Biochemist: The target is a DUF3006 domain-containing protein, with this sequence: MPIYTLDRIVDGKIAVLLLREEESIETTLSIDELPSKAKEGDLLKLTFTKNEQVANVNILKKDTDAAIKKATSLLEKIKKKNHPTNL

The starting minibinder is: SLEEEREAAIEEAMSRIETAVDEVLNAKSDAEFARKQFNLDNAAAEAYKVSPDFKGLLRGLRQLRYALNLASYSLSEMKDYLDRFIKEELQ

Modelled complex:
């Protein structure tokens, strides 16, 4: 089951998606094919037609919430590691 | 030899990353920061093509970008987060 991360939007028109299991693999979509509330960092499930055209794009809310928590935890680790206790 | 050529490619990839880091840290506006941050991500992605050892750096840089986009940080705060991340990751 292919899951993608919405990595970036180029020129306000083109979404770049990363295959979650191998993030060196990029694919693109028109932003018109995304849910209107999709944001960079969201995890997406894509379904395809026989012609390998995108049929549906769904935001995986539970998985996205977990990924957001991991990303914000990175900021907290950065703060703690470089914040001396007794300065 | 092919091993020497691979090692040279890794050195070049690291040099490009270091240059891209310097450019992000010297950005003078939010728009410039964003452009330079994508350049840095691209440099890390190219490095990953040369060596799997860059996977952690690339993933961390992407996660940092997503996290910074979730809130309204100042330019100096964003630079500080990036600088601290890079120092930890590249030592």
């Amino acid at each position: 089951m292919p899951i993608y991360t919405l990595d970036r939007i180029v020129d306000g028109k083109i979404a770049v998606l990363l295959l979650r299991e191998e993030e060196s693999i990029e694919t693109t979509l028109s932003i018109d094919e995304l849910p209107s509330k999709a944001k960079e960092g969201d995890l997406l499930k894509l379904t395809f037609t026989k012609n390998e055209q995108v049929a549906n794009v769904n935001i995986l809310k539970k998985d996205t919430d977990a990924a957001i928590k991991k990303a914000t935890s990175l900021l907290e680790k950065i703060k703690k590691k470089n914040h001396p206790t007794n300065l | 030899s092919l091993e020497e050529e691979r090692e040279a490619a890794i050195e070049e990839a690291m040099s490009r990353i270091e240059t891209a880091v310097d450019e992000v840290l010297n950005a003078k506006s939010d728009a410039e920061f964003a452009r330079k941050q994508f350049n840095l991500d691209n440099a890390a992605a190219e490095a990953y093509k040369v060596s799997p050892d860059f996977k952690g750096l690339l993933r961390g840089l992407r996660q940092l970008r997503y996290a910074l986009n979730l809130a309204s940080y100042s330019l100096s705060e964003m630079k500080d987060y990036l600088d601290r991340f890079i120092k930890e990751e590249l030592q």

Structural biologist: All structures and binding changes here are computed predictions, not measurements.

Biochemist: Is the Y48H+L68V variant a stronger or weaker binder than the starting design?

Structural biologist: Weaker, by prediction, with no reliable placement on the target. The binder's Y48, in helix 2, hydrogen-bonds to target E22 and rests on S24, while its L68, in helix 3, meets target L75. Both replacements are shorter and may fall short of those partners.

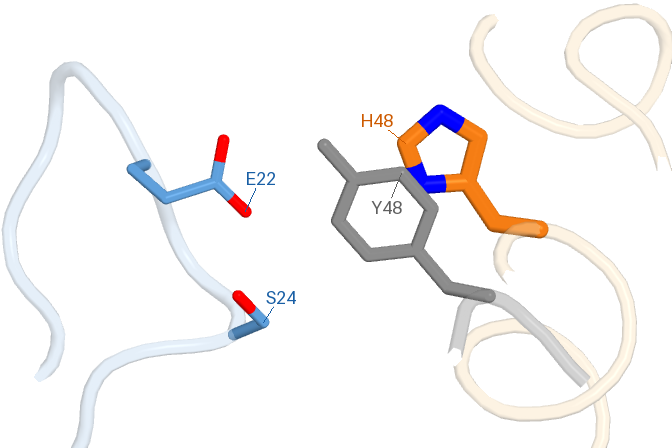
Y48H beside target E22 and S24, with the old side chain gray, the new one orange and target residues blue. Throughout, dashed lines are the polar contacts of just the one model drawn; the text counts only contacts that most of the models share.

Biochemist: Which way does affinity move with F38W+R65N?

Structural biologist: Downward, in the model, and the binding geometry becomes uncertain. F38, in binder helix 2, lies against target R8. R65, in helix 3, forms salt bridges with target D7 and E40 and hydrogen-bonds to the D7 backbone. Asparagine lacks that charge and reach, though tryptophan's bulk could also matter.

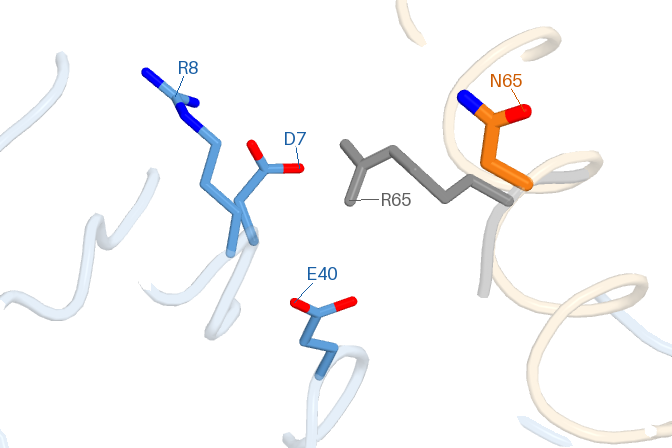
R65N overlaid on the earlier design's pose, near target D7, R8 and E40.

Biochemist: Any binding benefit from F38Q+Y66N?

Structural biologist: None; it's a predicted liability, without a dependable docking. The binder's Y66, in helix 3, covers target T5, D7 and G41 and hydrogen-bonds to D7. Replacing two aromatic rings with amides probably sacrifices useful packing.

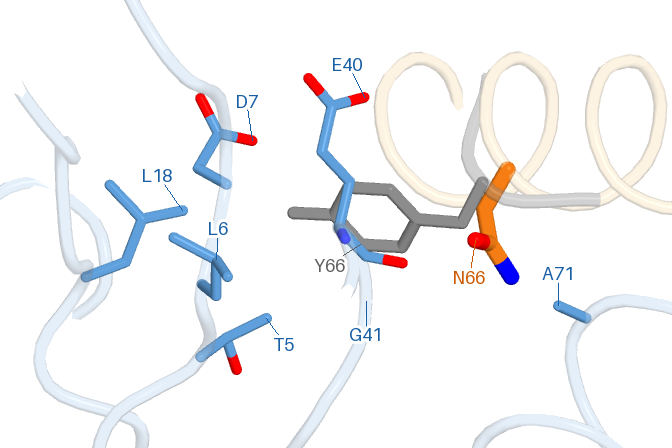
Y66N overlaid on the earlier design's pose, near target T5, D7 and G41.

Biochemist: Does R62S+L68A bind more strongly or more weakly?

Structural biologist: More weakly, the prediction says, and its position is unresolved. R62, in binder helix 3, pairs with target D7 and leans on L18. Serine cannot make that salt bridge, and alanine offers target L75 little nonpolar surface.

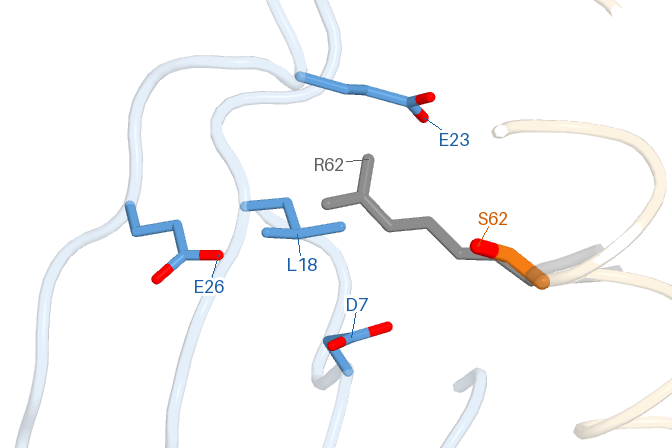
R62S overlaid on the earlier design's pose, near target D7 and L18.

Biochemist: Where does Y66K+A67G take the affinity?

Structural biologist: Down, as modelled, with no trustworthy complex. The binder's A67 nestles against target A71 and L75. Glycine removes that methyl group and tends to loosen helices, while lysine puts a flexible charge where the ring was.

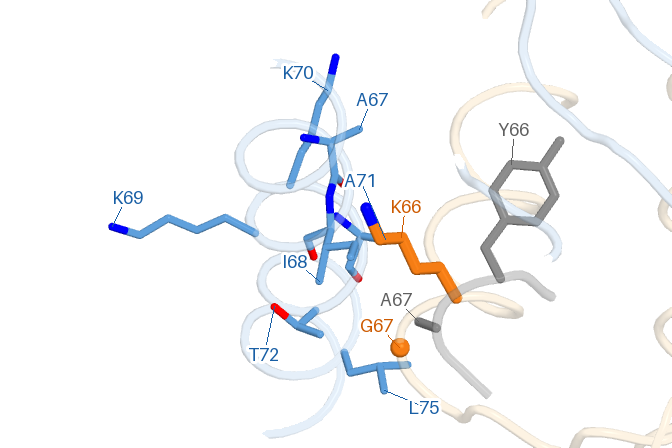
Y66K+A67G overlaid on the earlier design's pose, near target I68, A71 and L75.

Biochemist: Is anything gained with L64A+A67R?

Structural biologist: No, binding is expected to suffer, and the docking is again uncertain. L64, in binder helix 3, only grazes target L74, L75 and I78. Alanine retreats from that nonpolar patch, and arginine may be too large and charged for the spot beside target A71 and L75.

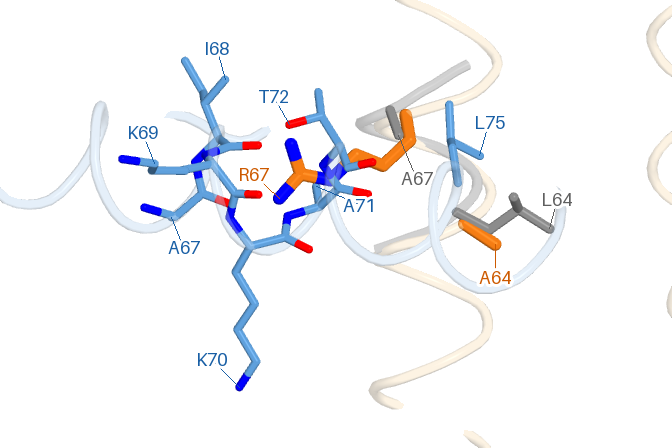
L64A+A67R overlaid on the earlier design's pose, near target A71 and L75.

Biochemist: Is L70D+E88L stronger or weaker?

Structural biologist: Neither; it's predicted to be about on par. Binder position 70, in helix 3, trades contact with target I68 for a salt bridge to K39. Position 88, in helix 4, loses its salt bridge to target K81 but still touches it. The binder's F85 gains target I78 as its A67 loses L75. These exchanges may cancel, and the starting sequence remains the working design.

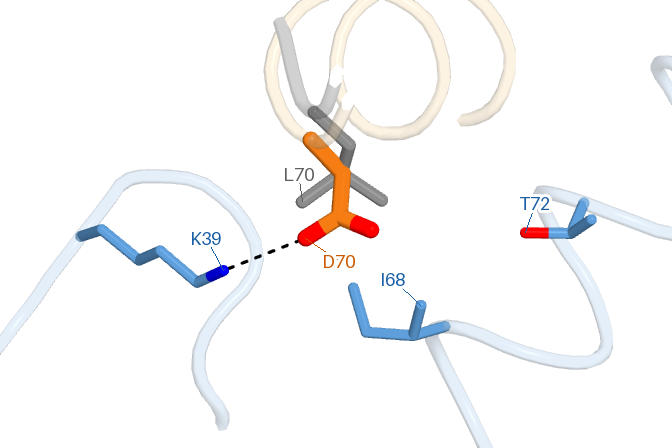
L70D with target K39 and I68.

Biochemist: Which direction does affinity go with R65N+E88D?

Structural biologist: Downward in the prediction, with no clear binding arrangement. Aspartate keeps the charge of binder E88 but may not reach target K81. R65N appears in another weakened variant too, which casts suspicion on losing the salt bridges to target D7 and E40.

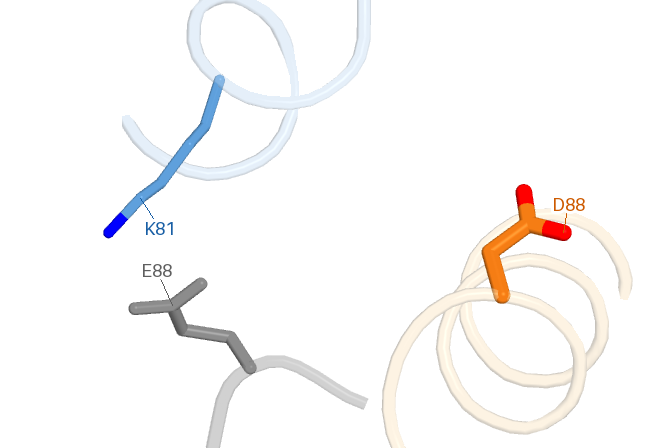
E88D overlaid on the earlier design's pose, near target K81.

Biochemist: Does binding benefit from A45L+Y66L?

Structural biologist: Yes, a predicted benefit, and this becomes the working design. A45, in binder helix 2, has no steady partner, but leucine reaches target S24 and E26. L66 gives up the tyrosine's contacts and settles against target A71, a good nonpolar match. The binder's N69 loses its hydrogen bond to target E40. The new packing apparently outweighs the losses, though either mutation could be responsible.

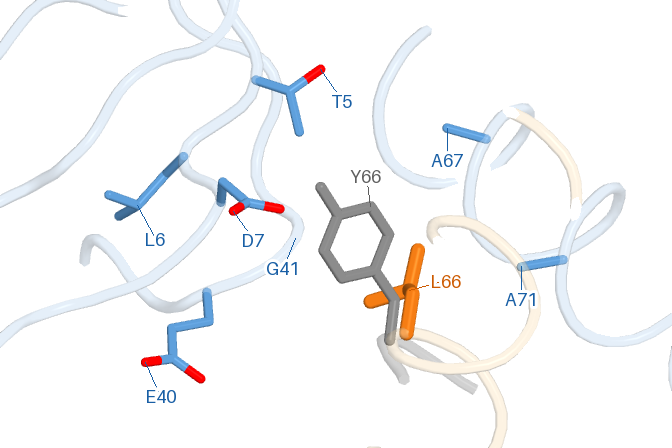
Y66L with target T5, D7, G41 and A71.

Biochemist: Is E77L+R84T stronger or weaker than the new working design?

Structural biologist: About level in the model, so it isn't kept. Both sit in binder helix 4, where position 77 makes no steady target contact either way. T84 keeps the arginine's contacts with target I78 and N82, and both it and binder D80 gain hydrogen bonds to N82, without evident reward.

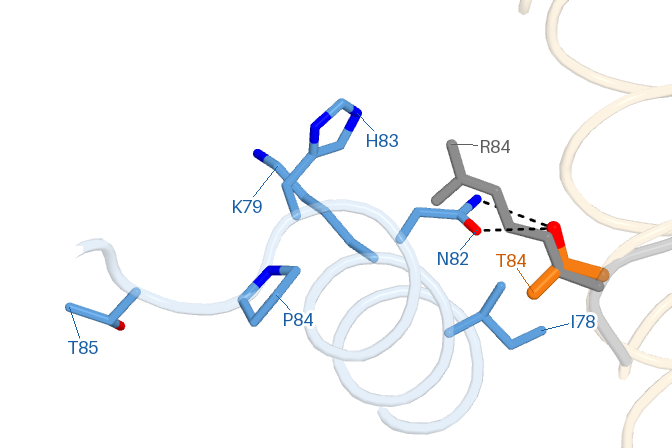
R84T with target I78 and N82.

Biochemist: How does affinity shift with Q63I+L66Y?

Structural biologist: The computed affinity falls. In binder helix 3, I63 keeps the glutamine's contact with target A71 and adds L74. Y66 recovers its original contacts but leaves target A71, and binder R59 comes near the like-charged target K70. Repulsion or the loss of leucine's fit could contribute, as could isoleucine's poorer helix preference.

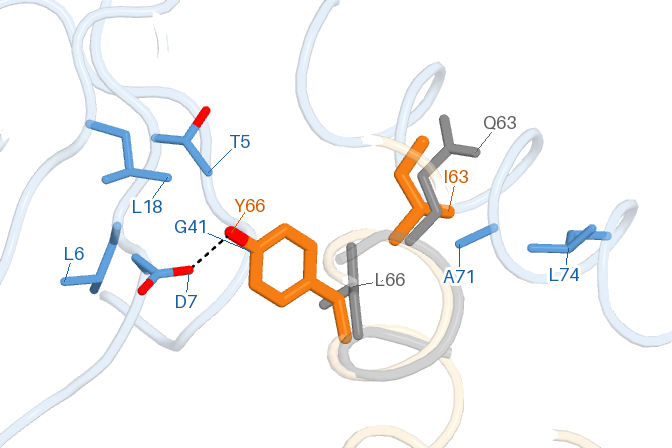
Q63I+L66Y with target T5, D7, G41, A71 and L74.

Biochemist: Any advantage from G60P+F85H?

Structural biologist: None; it's a large predicted liability, and the binder finds no convincing placement. Its G60 just brushes target L74 from helix 3, which proline would probably distort. Its F85, in helix 4, rests on the same leucine, a poorer partner for the more polar histidine.

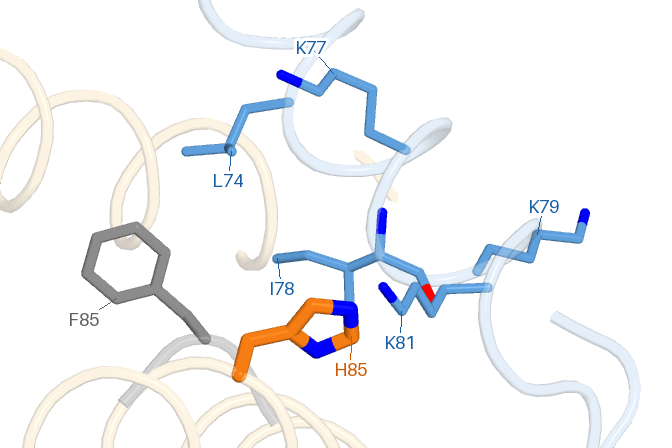
F85H overlaid on the earlier design's pose, near target L74 and I78.

Biochemist: Is F38E+Q63L the stronger binder or the weaker?

Structural biologist: Neither, by prediction, so the working design stands. Binder E38 stays against target R8 and adds a salt bridge, while L63 touches target K70 as well as A71. Binder R59 again approaches target K70, which might offset those gains.

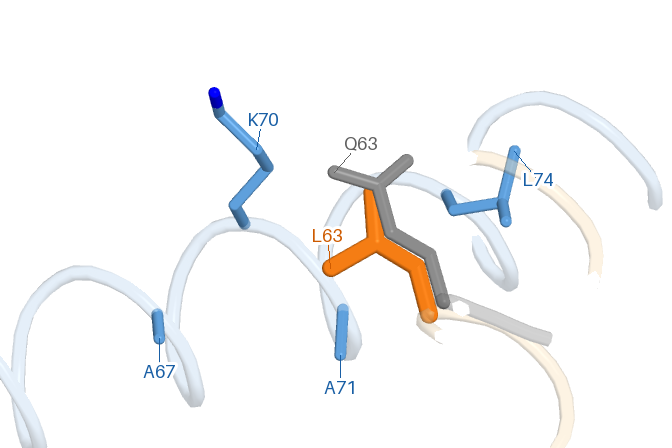
Q63L with target K70 and A71.

Biochemist: Which way does L68M+D80I move the affinity?

Structural biologist: Sharply upward, as modelled, and both mutations are carried forward. The binder's L68 by now only skims target L75, whereas the longer, flexible methionine lies against it. Position 80, in helix 4, has no steady target contact before or after. Elsewhere, binder L64 closes on target L75, binder Y73 hydrogen-bonds to target K79, and binder R84 to the target's I78 backbone, though F85 leaves target L74. That suggests a better seating along the target helix, which either mutation might cause.

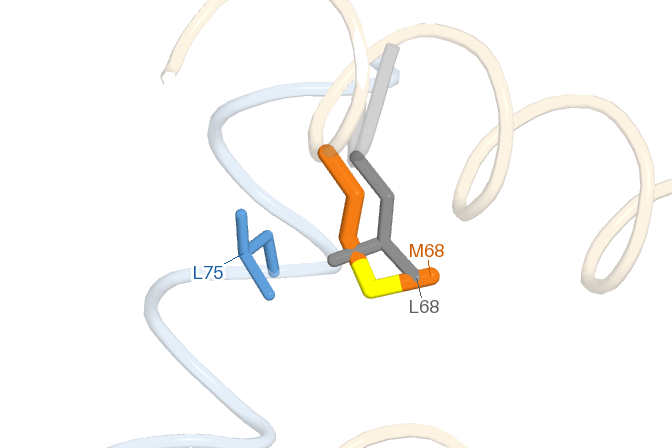
L68M with target L75.

Biochemist: Does K49R+R65V help binding?

Structural biologist: No, the expected cost is large. K49, in binder helix 2, hardly reaches target S24, and arginine gains a hydrogen bond to its backbone. But V65 loses both the salt bridge and the backbone hydrogen bond to target D7, and binder L66 slips off target A71. This fits the earlier hints that the arginine is an anchor.

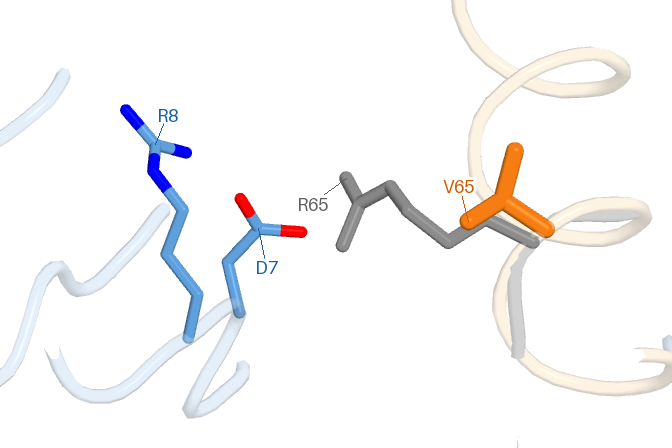
R65V with target D7 and R8.

Biochemist: Is L2S+F38L stronger or weaker than the working design?

Structural biologist: Stronger in the prediction, so it takes over. Position 2, in binder helix 1, has no steady target contact either way, and L38 lies against target R8 as phenylalanine did. Binder A67 gains target T72, while M68 loses target L75. These contacts don't readily explain the improvement.

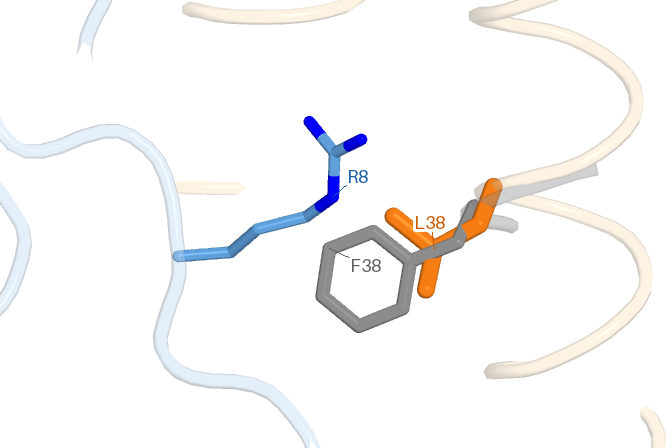
F38L with target R8.

Biochemist: What happens to affinity with Q63M+L66A?

Structural biologist: It's predicted to drop steeply. Binder M63 adds target K70 and L74 to the glutamine's contact with A71. However, L66 fits against target G41 and A71, whereas alanine scarcely reaches A71, and binder A67 loses target T72. The smaller side chain plausibly leaves a gap that methionine cannot make up for.

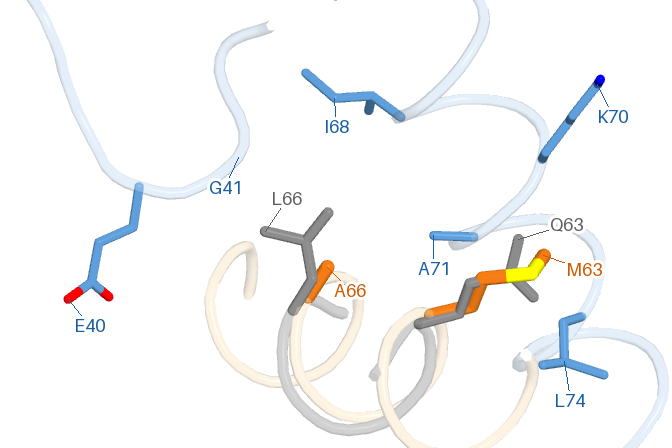
Q63M+L66A with target G41, K70, A71 and L74.

Biochemist: Which design comes out best overall?

Structural biologist: The one carrying L2S+F38L+A45L+Y66L+L68M+D80I, with a confidently modelled interface and far better predicted binding than the start: SSEEEREAAIEEAMSRIETAVDEVLNAKSDAEFARKQLNLDNAALEAYKVSPDFKGLLRGLRQLRLAMNLASYSLSEMKIYLDRFIKEELQ

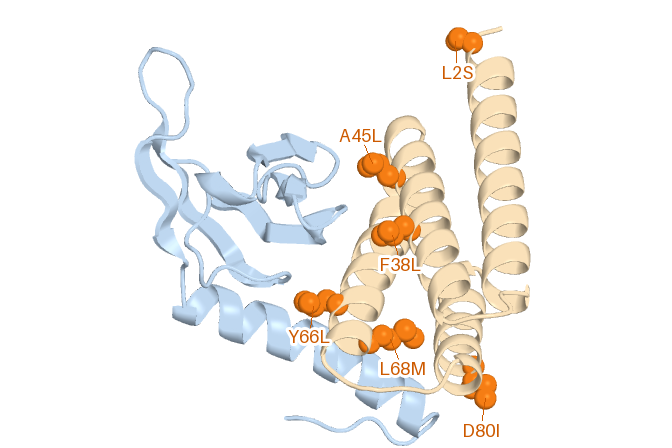
The final complex, with the target pale blue, the binder pale orange and side chains that differ from the start as orange spheres.

Biochemist: So what does this target want from a binder?

Structural biologist: The predictions favor nonpolar packing along the target helix from A71 to I78. Binder L64, L66 and a small A67 supply it from helix 3, alongside Q63, with aromatic Y73, Y81 and F85 beyond. Binder Y73 and R84 add hydrogen bonds around target I78 and K79. Methionine is favored at binder position 68, though its direct contact doesn't persist.

The target's acidic residues suit arginines: binder R65 pairs with D7, R62 with E26, and R59 with E23. In helix 2, the favored residues are L38 against target R8, L45 against target S24 and E26, and Y48 hydrogen-bonding to target E22.

Because mutations come in pairs, single-position lessons are inferences. Still, the predictions argue against replacing binder R65 or R62 with short neutral residues, shortening position 68, putting alanine, asparagine or lysine at 66, crowding 67, or placing glycine or proline in the contact face of helix 3.